# An antibody Fv against a cold-shock protein

The starting design is an antibody Fv that sits across the strands and a neighbouring loop of its target, a cold-shock protein. All structures and binding effects described here are computed, and none has been measured.

Target sequence: MATGTVKWFNATKGFGFIQPDAGGADVFVHISAVERAGLRSLADGQKVSYEVEQDRRTGKSSAGNLQAI

Starting design: VH: QVQLVQSGAEVKKPGSSVKVSCKASGGISDVPLDSWVRQAPGQGLEWMGGILNIDGDTNYAQKFQGRVTITADESTSTAYMELSSLRSEDTAVYYCAREYIYQDEKRFWGQGTLVTVSS VL: DIVMTQSPDSLAVSLGERATINCKSSQSLYDSLYGKNGLAWYQQKPGQPPKLLIYWASSRKSGVPDRFSGSGSGTDFTLTISSLQAEDVAVYYCQQYYLVRRTFGQGTKVEIK

Modelled complex:
Amino acid sequence: MATGTVKWFNATKGFGFIQPDAGGADVFVHISAVERAGLRSLADGQKVSYEVEQDRRTGKSSAGNLQAI
Amino acid sequence: QVQLVQSGAEVKKPGSSVKVSCKASGGISDVPLDSWVRQAPGQGLEWMGGILNIDGDTNYAQKFQGRVTITADESTSTAYMELSSLRSEDTAVYYCAREYIYQDEKRFWGQGTLVTVSS
Amino acid sequence: DIVMTQSPDSLAVSLGERATINCKSSQSLYDSLYGKNGLAWYQQKPGQPPKLLIYWASSRKSGVPDRFSGSGSGTDFTLTISSLQAEDVAVYYCQQYYLVRRTFGQGTKVEIK
């Protein structure tokens, strides 16, 4: 489990980025993970917990098991 | 619906470069990946590379690494593929294709651009 | 890169008969993040761009006739046309999209016997 702060999220484009509290590269978050968490969107500066998952189809790490905190 | 329209056919000499454009109209709420696929006469489909439109990150097939450059201009909704050091075996129809990462059946193809490399 | 190998390279089938095309990948296409295999089937007719038939190995794209079905998992996949029609004469390609660097099979030409 990791925690971080939403850097930005664009609901029209359907994705955004989380700045990890532990540092390192920003973590991609797709709107489908936001919806699975029961949320419609994320706000800039919002605190979240998540798990880092490797998405082979994009070559990017992405946020799973997202929760607002 | 998404439509992809490519630039017109080109005739090029060996050793030169070609840049093919692909303009998208329409769109859906998802992450687009724009790919380039070529097909030499009588041959199969060959994936060349793609650009992920969230951060402009590019990935190229090993065969084309060093010769192909894929770019995108978000303000005009246009992707480009440039192939350098052209050889006669690069004669092919070049397709742009768009997939939407989280809507797996949403895949769209341009009409194709014939590039002929001859002296 | 993942190598995709189709068999046969060409096949002739009588109208109304079953056509079967196999596709093998050099590594498993099972994506545990999605619980599915990153494998698509395309149809291409002369002078046209490819047309998606099947995604996630077995899901039929909306508007594709029921006679087209995909099956398999891991490294072995099959496209089946249960009752070949005249309009099904085309070249068929499998494509893996399990990795960001996609690859196509070499294609299988389907003709009427």

Binder residues are marked HC (heavy chain) or LC (light chain) and numbered sequentially along each chain; unmarked residues belong to the target.

HC V31, HC I54 and HC Y102 cover a largely aromatic patch formed by F15, F17, F28 and H30. HC D55 and HC D57 form salt bridges with K60, as HC E74 does with K13. The light chain and CDR-H3 enclose the loop bearing R56, R57 and T58.

## 1. LC D31S

LC D31S, in CDR-L1, is predicted to leave binding about the same. The aspartate lies near the negatively charged D55, whereas serine makes no lasting contact. HC S29 gains a hydrogen bond to the A11 backbone. The apparent repulsion seems to cost little, and the starting design remains the running best.

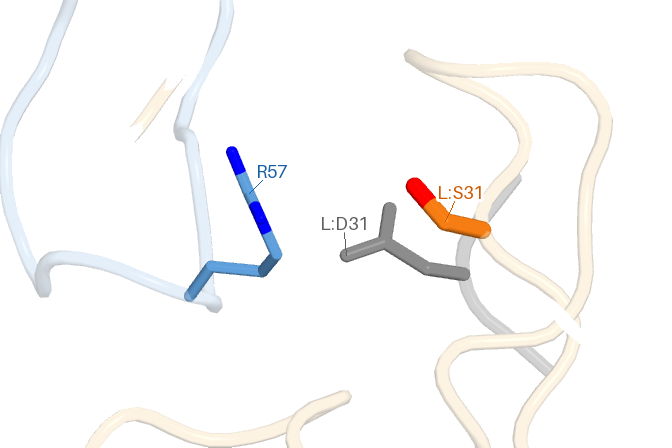
LC D31S near target R57, with the old side chain gray, the new one orange and target residues blue, as in all close-ups. Dashes in these pictures mark polar contacts in a single prediction; a bond that most other predictions lack is treated as absent in the text.

## 2. HC I54P, LC L33M and LC R102L

Together, HC I54P, LC L33M and LC R102L have no clear predicted effect. Proline gives up the CDR-H2 contacts with F15, F17 and F28, and leucine loses the CDR-L3 hydrogen bond to the R57 backbone. Methionine lies against D55 and S62, its backbone bonding to S32. The pose shifts, taking HC V31 off the aromatic patch and bringing HC Y102 onto F15. Gains may offset losses, and none of the replacements is kept.

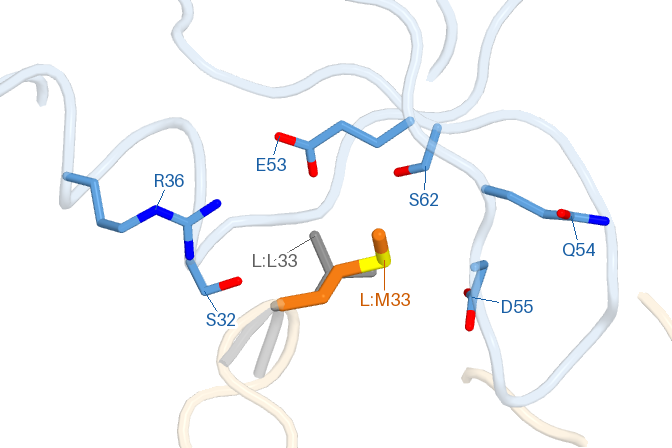
LC L33M with target S32, E53, D55 and S62, the old binder overlaid on the new pose.

## 3. HC V31A

With HC V31A in CDR-H1, predicted binding is essentially unchanged. Alanine does not reach F15 and F28 as valine does, and HC I54 also leaves F15. However, HC Y102 picks up that ring, and HC D30 takes over from HC E74 in pairing with K13. Neighbours appear able to compensate, but valine stays.

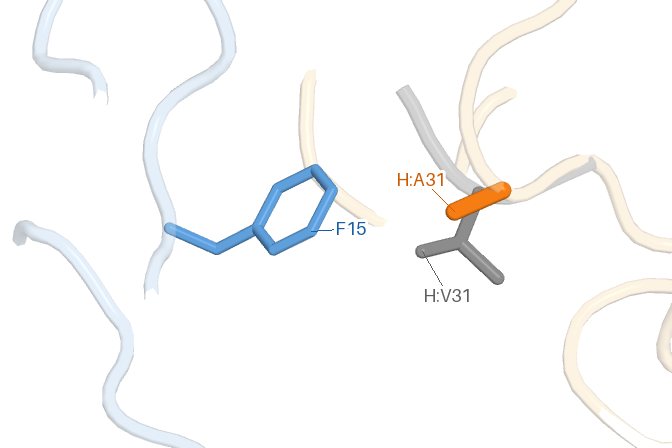
HC V31A beside target F15, the old binder overlaid on the new pose.

## 4. HC Y102W

The predicted effect of HC Y102W is neutral. Tyrosine in CDR-H3 rests against F28 and H30, and the larger tryptophan extends this coverage to F15, while HC S29 gains contact with K13. Either ring seems to suit this aromatic surface, so the running best keeps tyrosine.

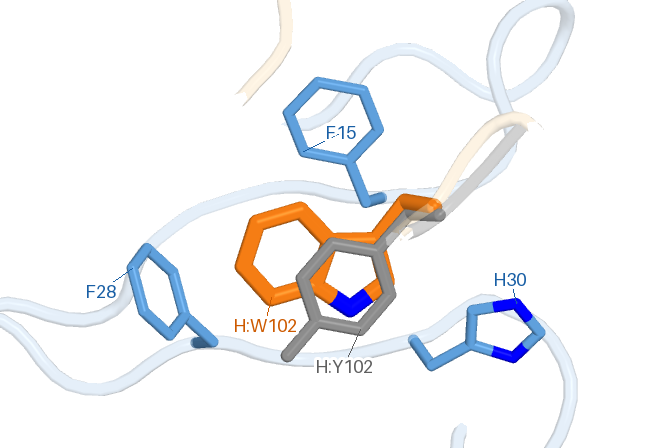
HC Y102W with target F15, F28 and H30, the old binder overlaid on the new pose.

## 5. LC L33N

LC L33N is expected neither to enhance nor to reduce affinity. Leucine lies along E53 and D55, whereas the polar asparagine only grazes E53. HC D57 also loses its close fit against K60. A hydrophobic residue probably earns little beside these acidic side chains. The variant is set aside.

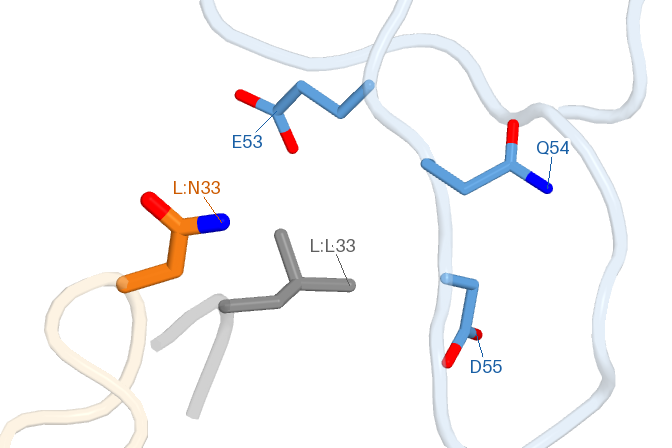
LC L33N near target E53, Q54 and D55.

## 6. HC L52D, LC D31W and LC Y98E

The variant combining HC L52D, LC D31W and LC Y98E is predicted to bind worse. Beforehand, HC L52 leans on K60, LC D31 sits near D55, and LC Y98 both contacts and hydrogen-bonds to R56. The variant cannot be placed reliably, so its contacts are unknown. Acids might seem natural partners for K60 and R56, but burying charge is costly and tryptophan needs room. The loss cannot be assigned to any one replacement, and all are dropped.

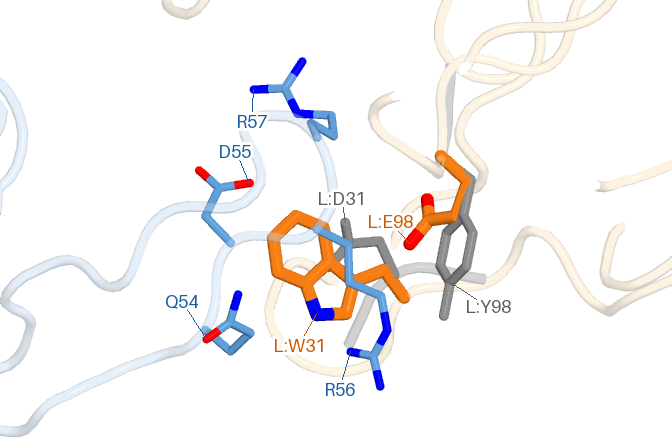
LC D31W and LC Y98E with target Q54, D55, R56 and R57, the variant overlaid on the earlier design's pose.

## 7. HC D30T

HC D30T makes little difference to predicted affinity. The CDR-H1 aspartate only brushes K13 and H30, while threonine settles against K13 and G14. In exchange, HC S29 loses its hydrogen bond to the T12 backbone and HC V31 leaves F15. The trade appears even, and aspartate is retained.

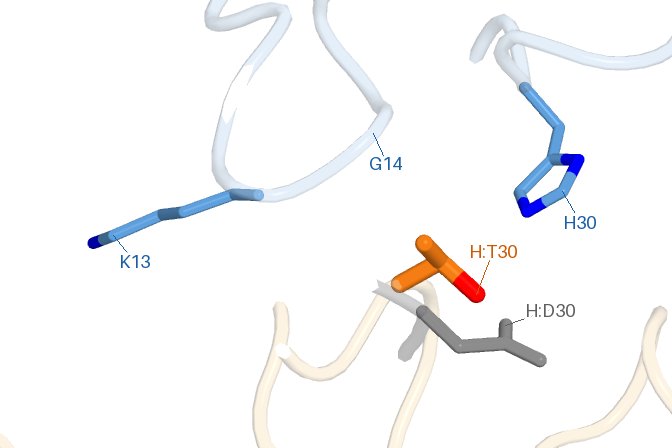
HC D30T with target K13, G14 and H30.

## 8. HC D104G, LC Y34H and LC L99F

HC D104G, LC Y34H and LC L99F jointly leave predicted binding where it was. Glycine removes a salt bridge to R57. Histidine keeps tyrosine's hydrogen bond to R57 but loses the one to D55, along with the close fit against both. Phenylalanine merely skims R56 and R57, where leucine rested on R56. This thinning of contacts carries no evident penalty, perhaps because the loop has other partners. The running best stands.

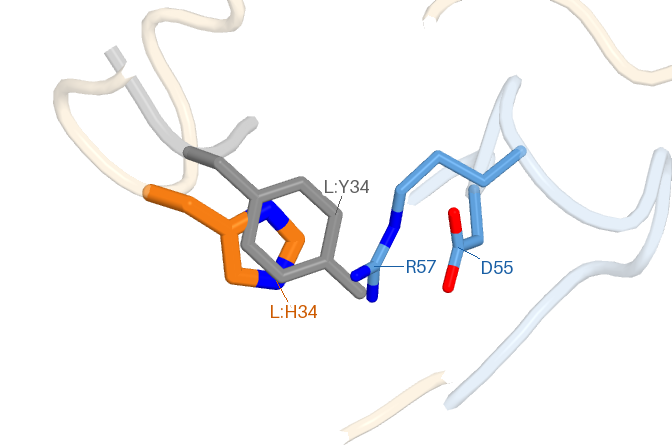
LC Y34H beside target D55 and R57.

## 9. LC Y98S

The LC Y98S variant is predicted to bind about as well as the running best. Serine in CDR-L3 is too short to reproduce tyrosine's hydrogen bond and broad contact with R56. The LC Y30 backbone bonds to R56 instead, which may compensate, although LC V100 loses contact with R57. Serine is not adopted.

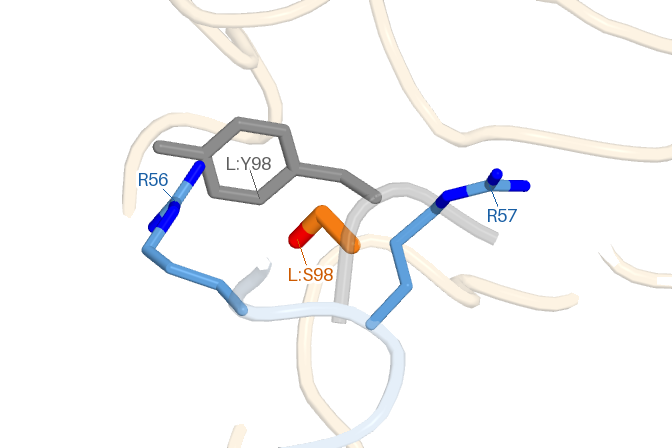
LC Y98S near target R56 and R57.

## 10. HC I54L

For HC I54L, the prediction shows no appreciable change. Isoleucine touches F15, F17 and F28, but its differently branched isomer holds none of them consistently, and the bond from HC S29 to T12 disappears. The contacts do not explain why this is tolerated. Isoleucine stays.

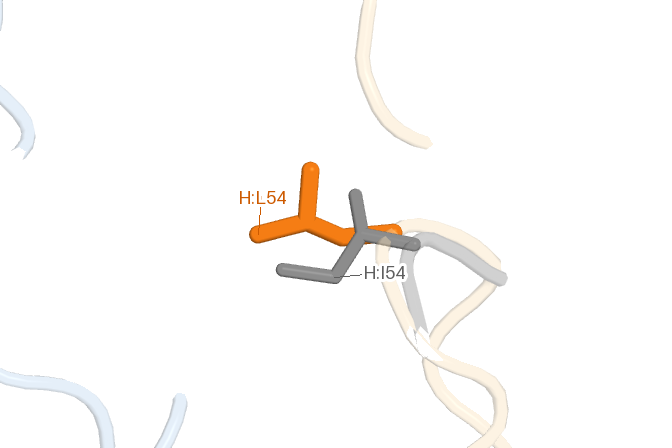
HC I54L, the old binder overlaid on the new pose, with no target residue close enough to draw.

## 11. HC I101V

Shortening a CDR-H3 side chain with HC I101V has a neutral predicted effect. Both residues lie against T58 and hydrogen-bond to R57 through their own backbone, though LC L99 loses contact with R56 in the variant. Isoleucine's extra carbon thus seems dispensable, but the running best is unchanged.

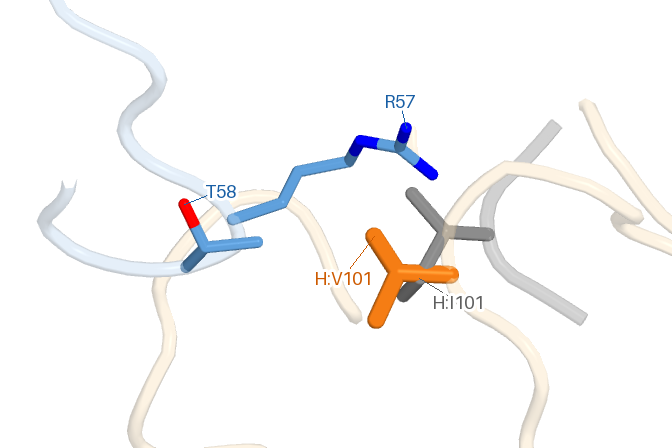
HC I101V with target R57 and T58.

## 12. LC L33V

LC L33V is expected to leave affinity much as it is. Valine withdraws from E53 and D55 and only grazes Q54. LC D31 and LC Y34 ease away from D55, the salt bridge from HC E74 to K13 is lost, and HC L52 gains T58. As with asparagine, this position appears permissive. Valine is not kept.

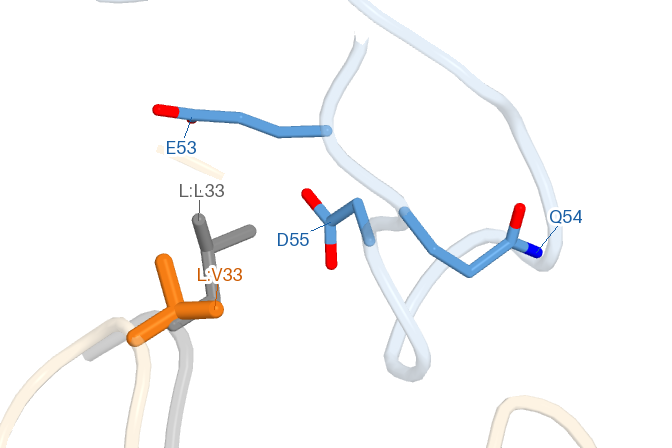
LC L33V near target E53, Q54 and D55.

## 13. HC Q103K

HC Q103K, in CDR-H3, is predicted to bind better. Neither glutamine nor lysine makes a persistent contact with the target, so the contacts offer no explanation. The added positive charge might influence the loop's conformation or longer-range electrostatics, but that is conjecture. This variant becomes the running best, and HC K103 is carried forward.

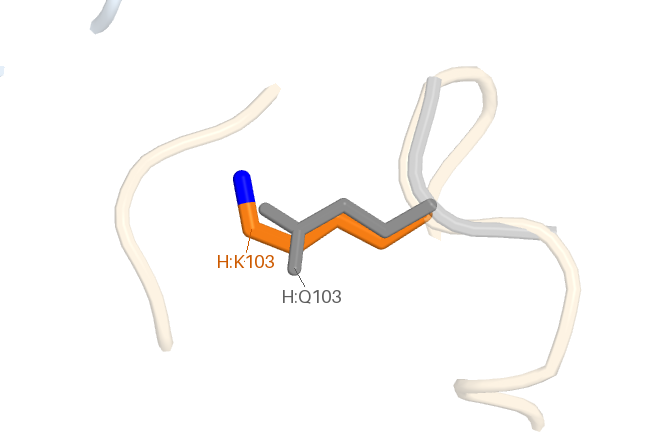
HC Q103K, with no target residue close enough to draw.

## 14. HC V31F

The predicted effect of HC V31F is strongly negative. Valine touches F15 and F28, yet phenylalanine engages neither. HC I54 also loses F28 and HC S29 its bond to T12, while HC L52 gains T58. Alanine gave up the same valine contacts without penalty, which suggests that the trouble lies in accommodating a large, rigid ring. The replacement is discarded.

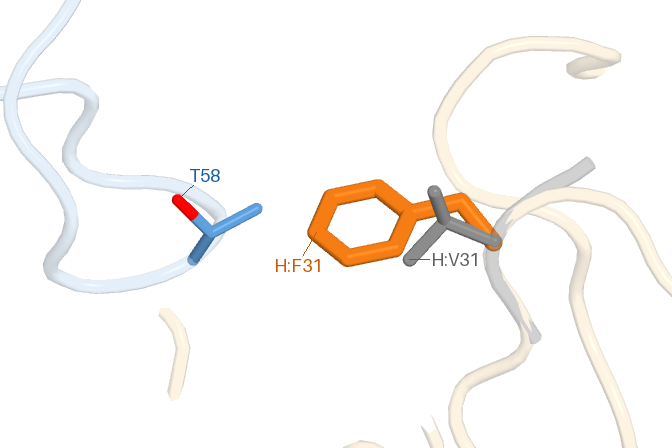
HC V31F with target T58, the old binder overlaid on the new pose.

## 15. LC Y97N

With LC Y97N, no real change in affinity is expected. The CDR-L3 tyrosine lies against R57, which asparagine hardly reaches. LC Y34 loses its hydrogen bond to R57, and the positive LC R102 comes close to that arginine. These changes look unfavorable, and the contacts leave the neutral outcome unexplained. Tyrosine is retained.

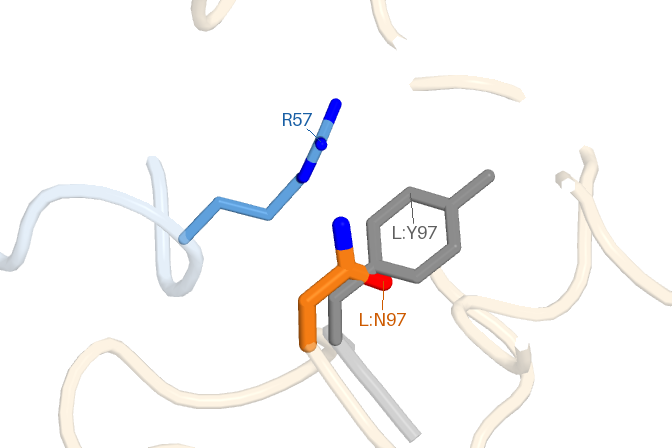
LC Y97N beside target R57.

## 16. LC D31G

LC D31G is expected to reduce affinity. Glycine removes the negative charge near D55 and makes no lasting contact. LC Y34 loses its bond to R57 and LC R102 approaches that residue, but both also happen with LC Y97N at no cost. Since serine was tolerated here, albeit before HC Q103K, the likelier cause is that glycine makes CDR-L1 too flexible. Aspartate stays.

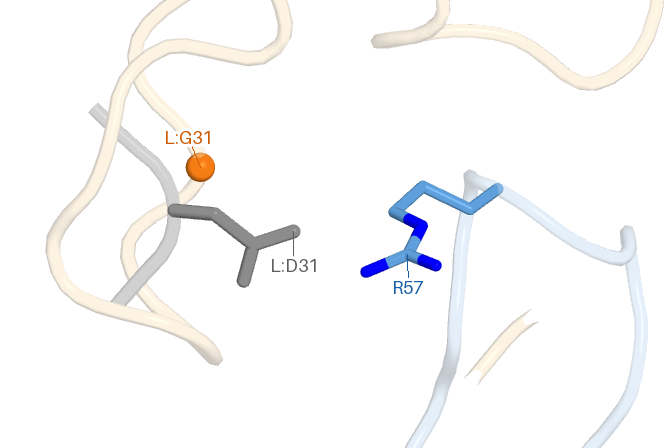
LC D31G near target R57.

## 17. HC V31I, HC P32Y and LC Y98F

Combining HC V31I, HC P32Y and LC Y98F has a strongly positive predicted effect. Isoleucine keeps F28 but releases F15. Neither proline nor tyrosine at HC position 32 holds a contact with the target. Phenylalanine remains against R56, without tyrosine's hydrogen bond. Elsewhere, HC E99 takes over from HC D104 as the salt-bridge partner of R57, HC L52 gains T58, and HC S29 loses its bond to T12.

Replacing proline may let CDR-H1 settle differently, and the new salt bridge may be better placed, but no variant isolates the cause. All three replacements enter the running best.

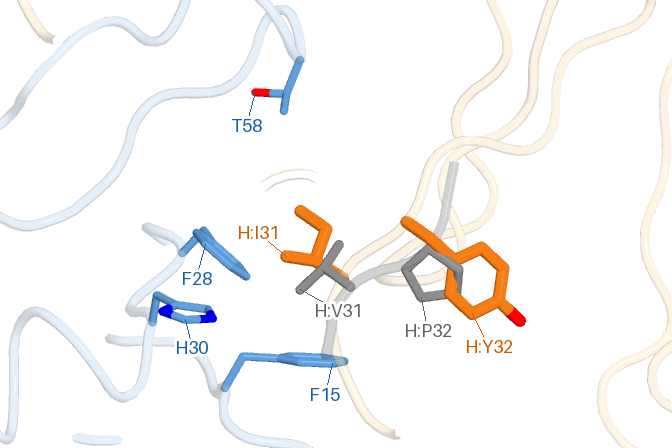
HC V31I and HC P32Y with target F15, F28, H30 and T58.

## 18. HC D30N, HC L52Q and HC I101F

The variant with HC D30N, HC L52Q and HC I101F is predicted to bind much worse. In the running best, HC D30 now rests against H30 and hydrogen-bonds to it; asparagine keeps only the bond. Glutamine gives up leucine's contact with K60, while staying against T58 and bonding to its backbone. Phenylalanine preserves isoleucine's interactions and adds contact with R57.

The R57 salt bridge reverts from HC E99 to HC D104, and LC V100 loses touch with R57. Crowding by the ring or the loss of a hydrophobic partner for K60 could be responsible, but the effects cannot be separated. None is kept.

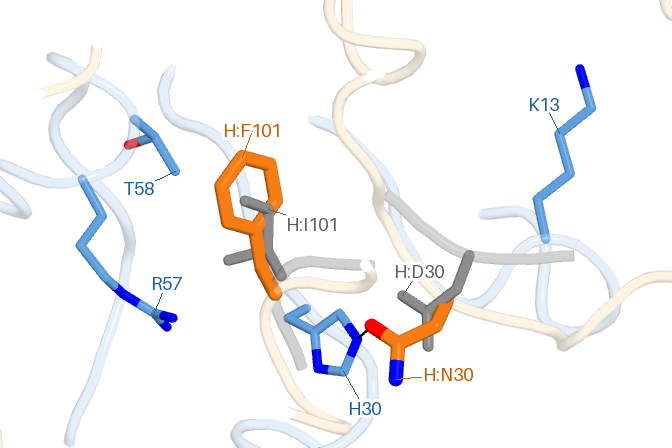
HC I101F and HC D30N with target K13, H30, R57 and T58.

## What the target wants from a binder

The best design overall is variant 17, which carries HC V31I, HC P32Y, HC Q103K and LC Y98F and is predicted to bind far better than the starting design.

Final design: VH: QVQLVQSGAEVKKPGSSVKVSCKASGGISDIYLDSWVRQAPGQGLEWMGGILNIDGDTNYAQKFQGRVTITADESTSTAYMELSSLRSEDTAVYYCAREYIYKDEKRFWGQGTLVTVSS VL: DIVMTQSPDSLAVSLGERATINCKSSQSLYDSLYGKNGLAWYQQKPGQPPKLLIYWASSRKSGVPDRFSGSGSGTDFTLTISSLQAEDVAVYYCQQYFLVRRTFGQGTKVEIK

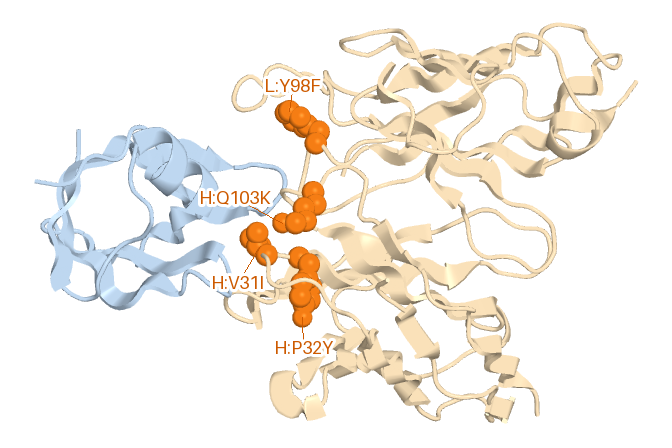
The final complex, with the target pale blue, the binder pale orange and side chains that differ from the start as orange spheres.

The predictions favor a binder that encloses the loop from R56 to T58. R57 is met by the rings of LC Y34, LC W56 and LC Y97 and by the acid HC E99, while LC F98 and LC L99 cover R56. HC I101 and LC V100 supply backbone hydrogen bonds, and valine serves as well as isoleucine at HC position 101.

On the aromatic patch, the favored design places branched aliphatic residues at HC positions 31 and 54 and a ring at HC position 102, though individual contacts there can be lost. The target's lysines are paired with acids: HC D55 and HC D57 at K60, and HC E74 at K13. Away from direct contact, lysine is favored at HC position 103, and tyrosine at HC position 32 is supported only as part of a combination. LC position 33 is permissive.

The predictions argue against phenylalanine at HC position 31 and glycine at LC position 31. They also suggest keeping HC L52 hydrophobic, although both polar replacements were tested only alongside other changes. Added contacts alone are a poor guide, since neither improvement comes from a replaced side chain making a new one.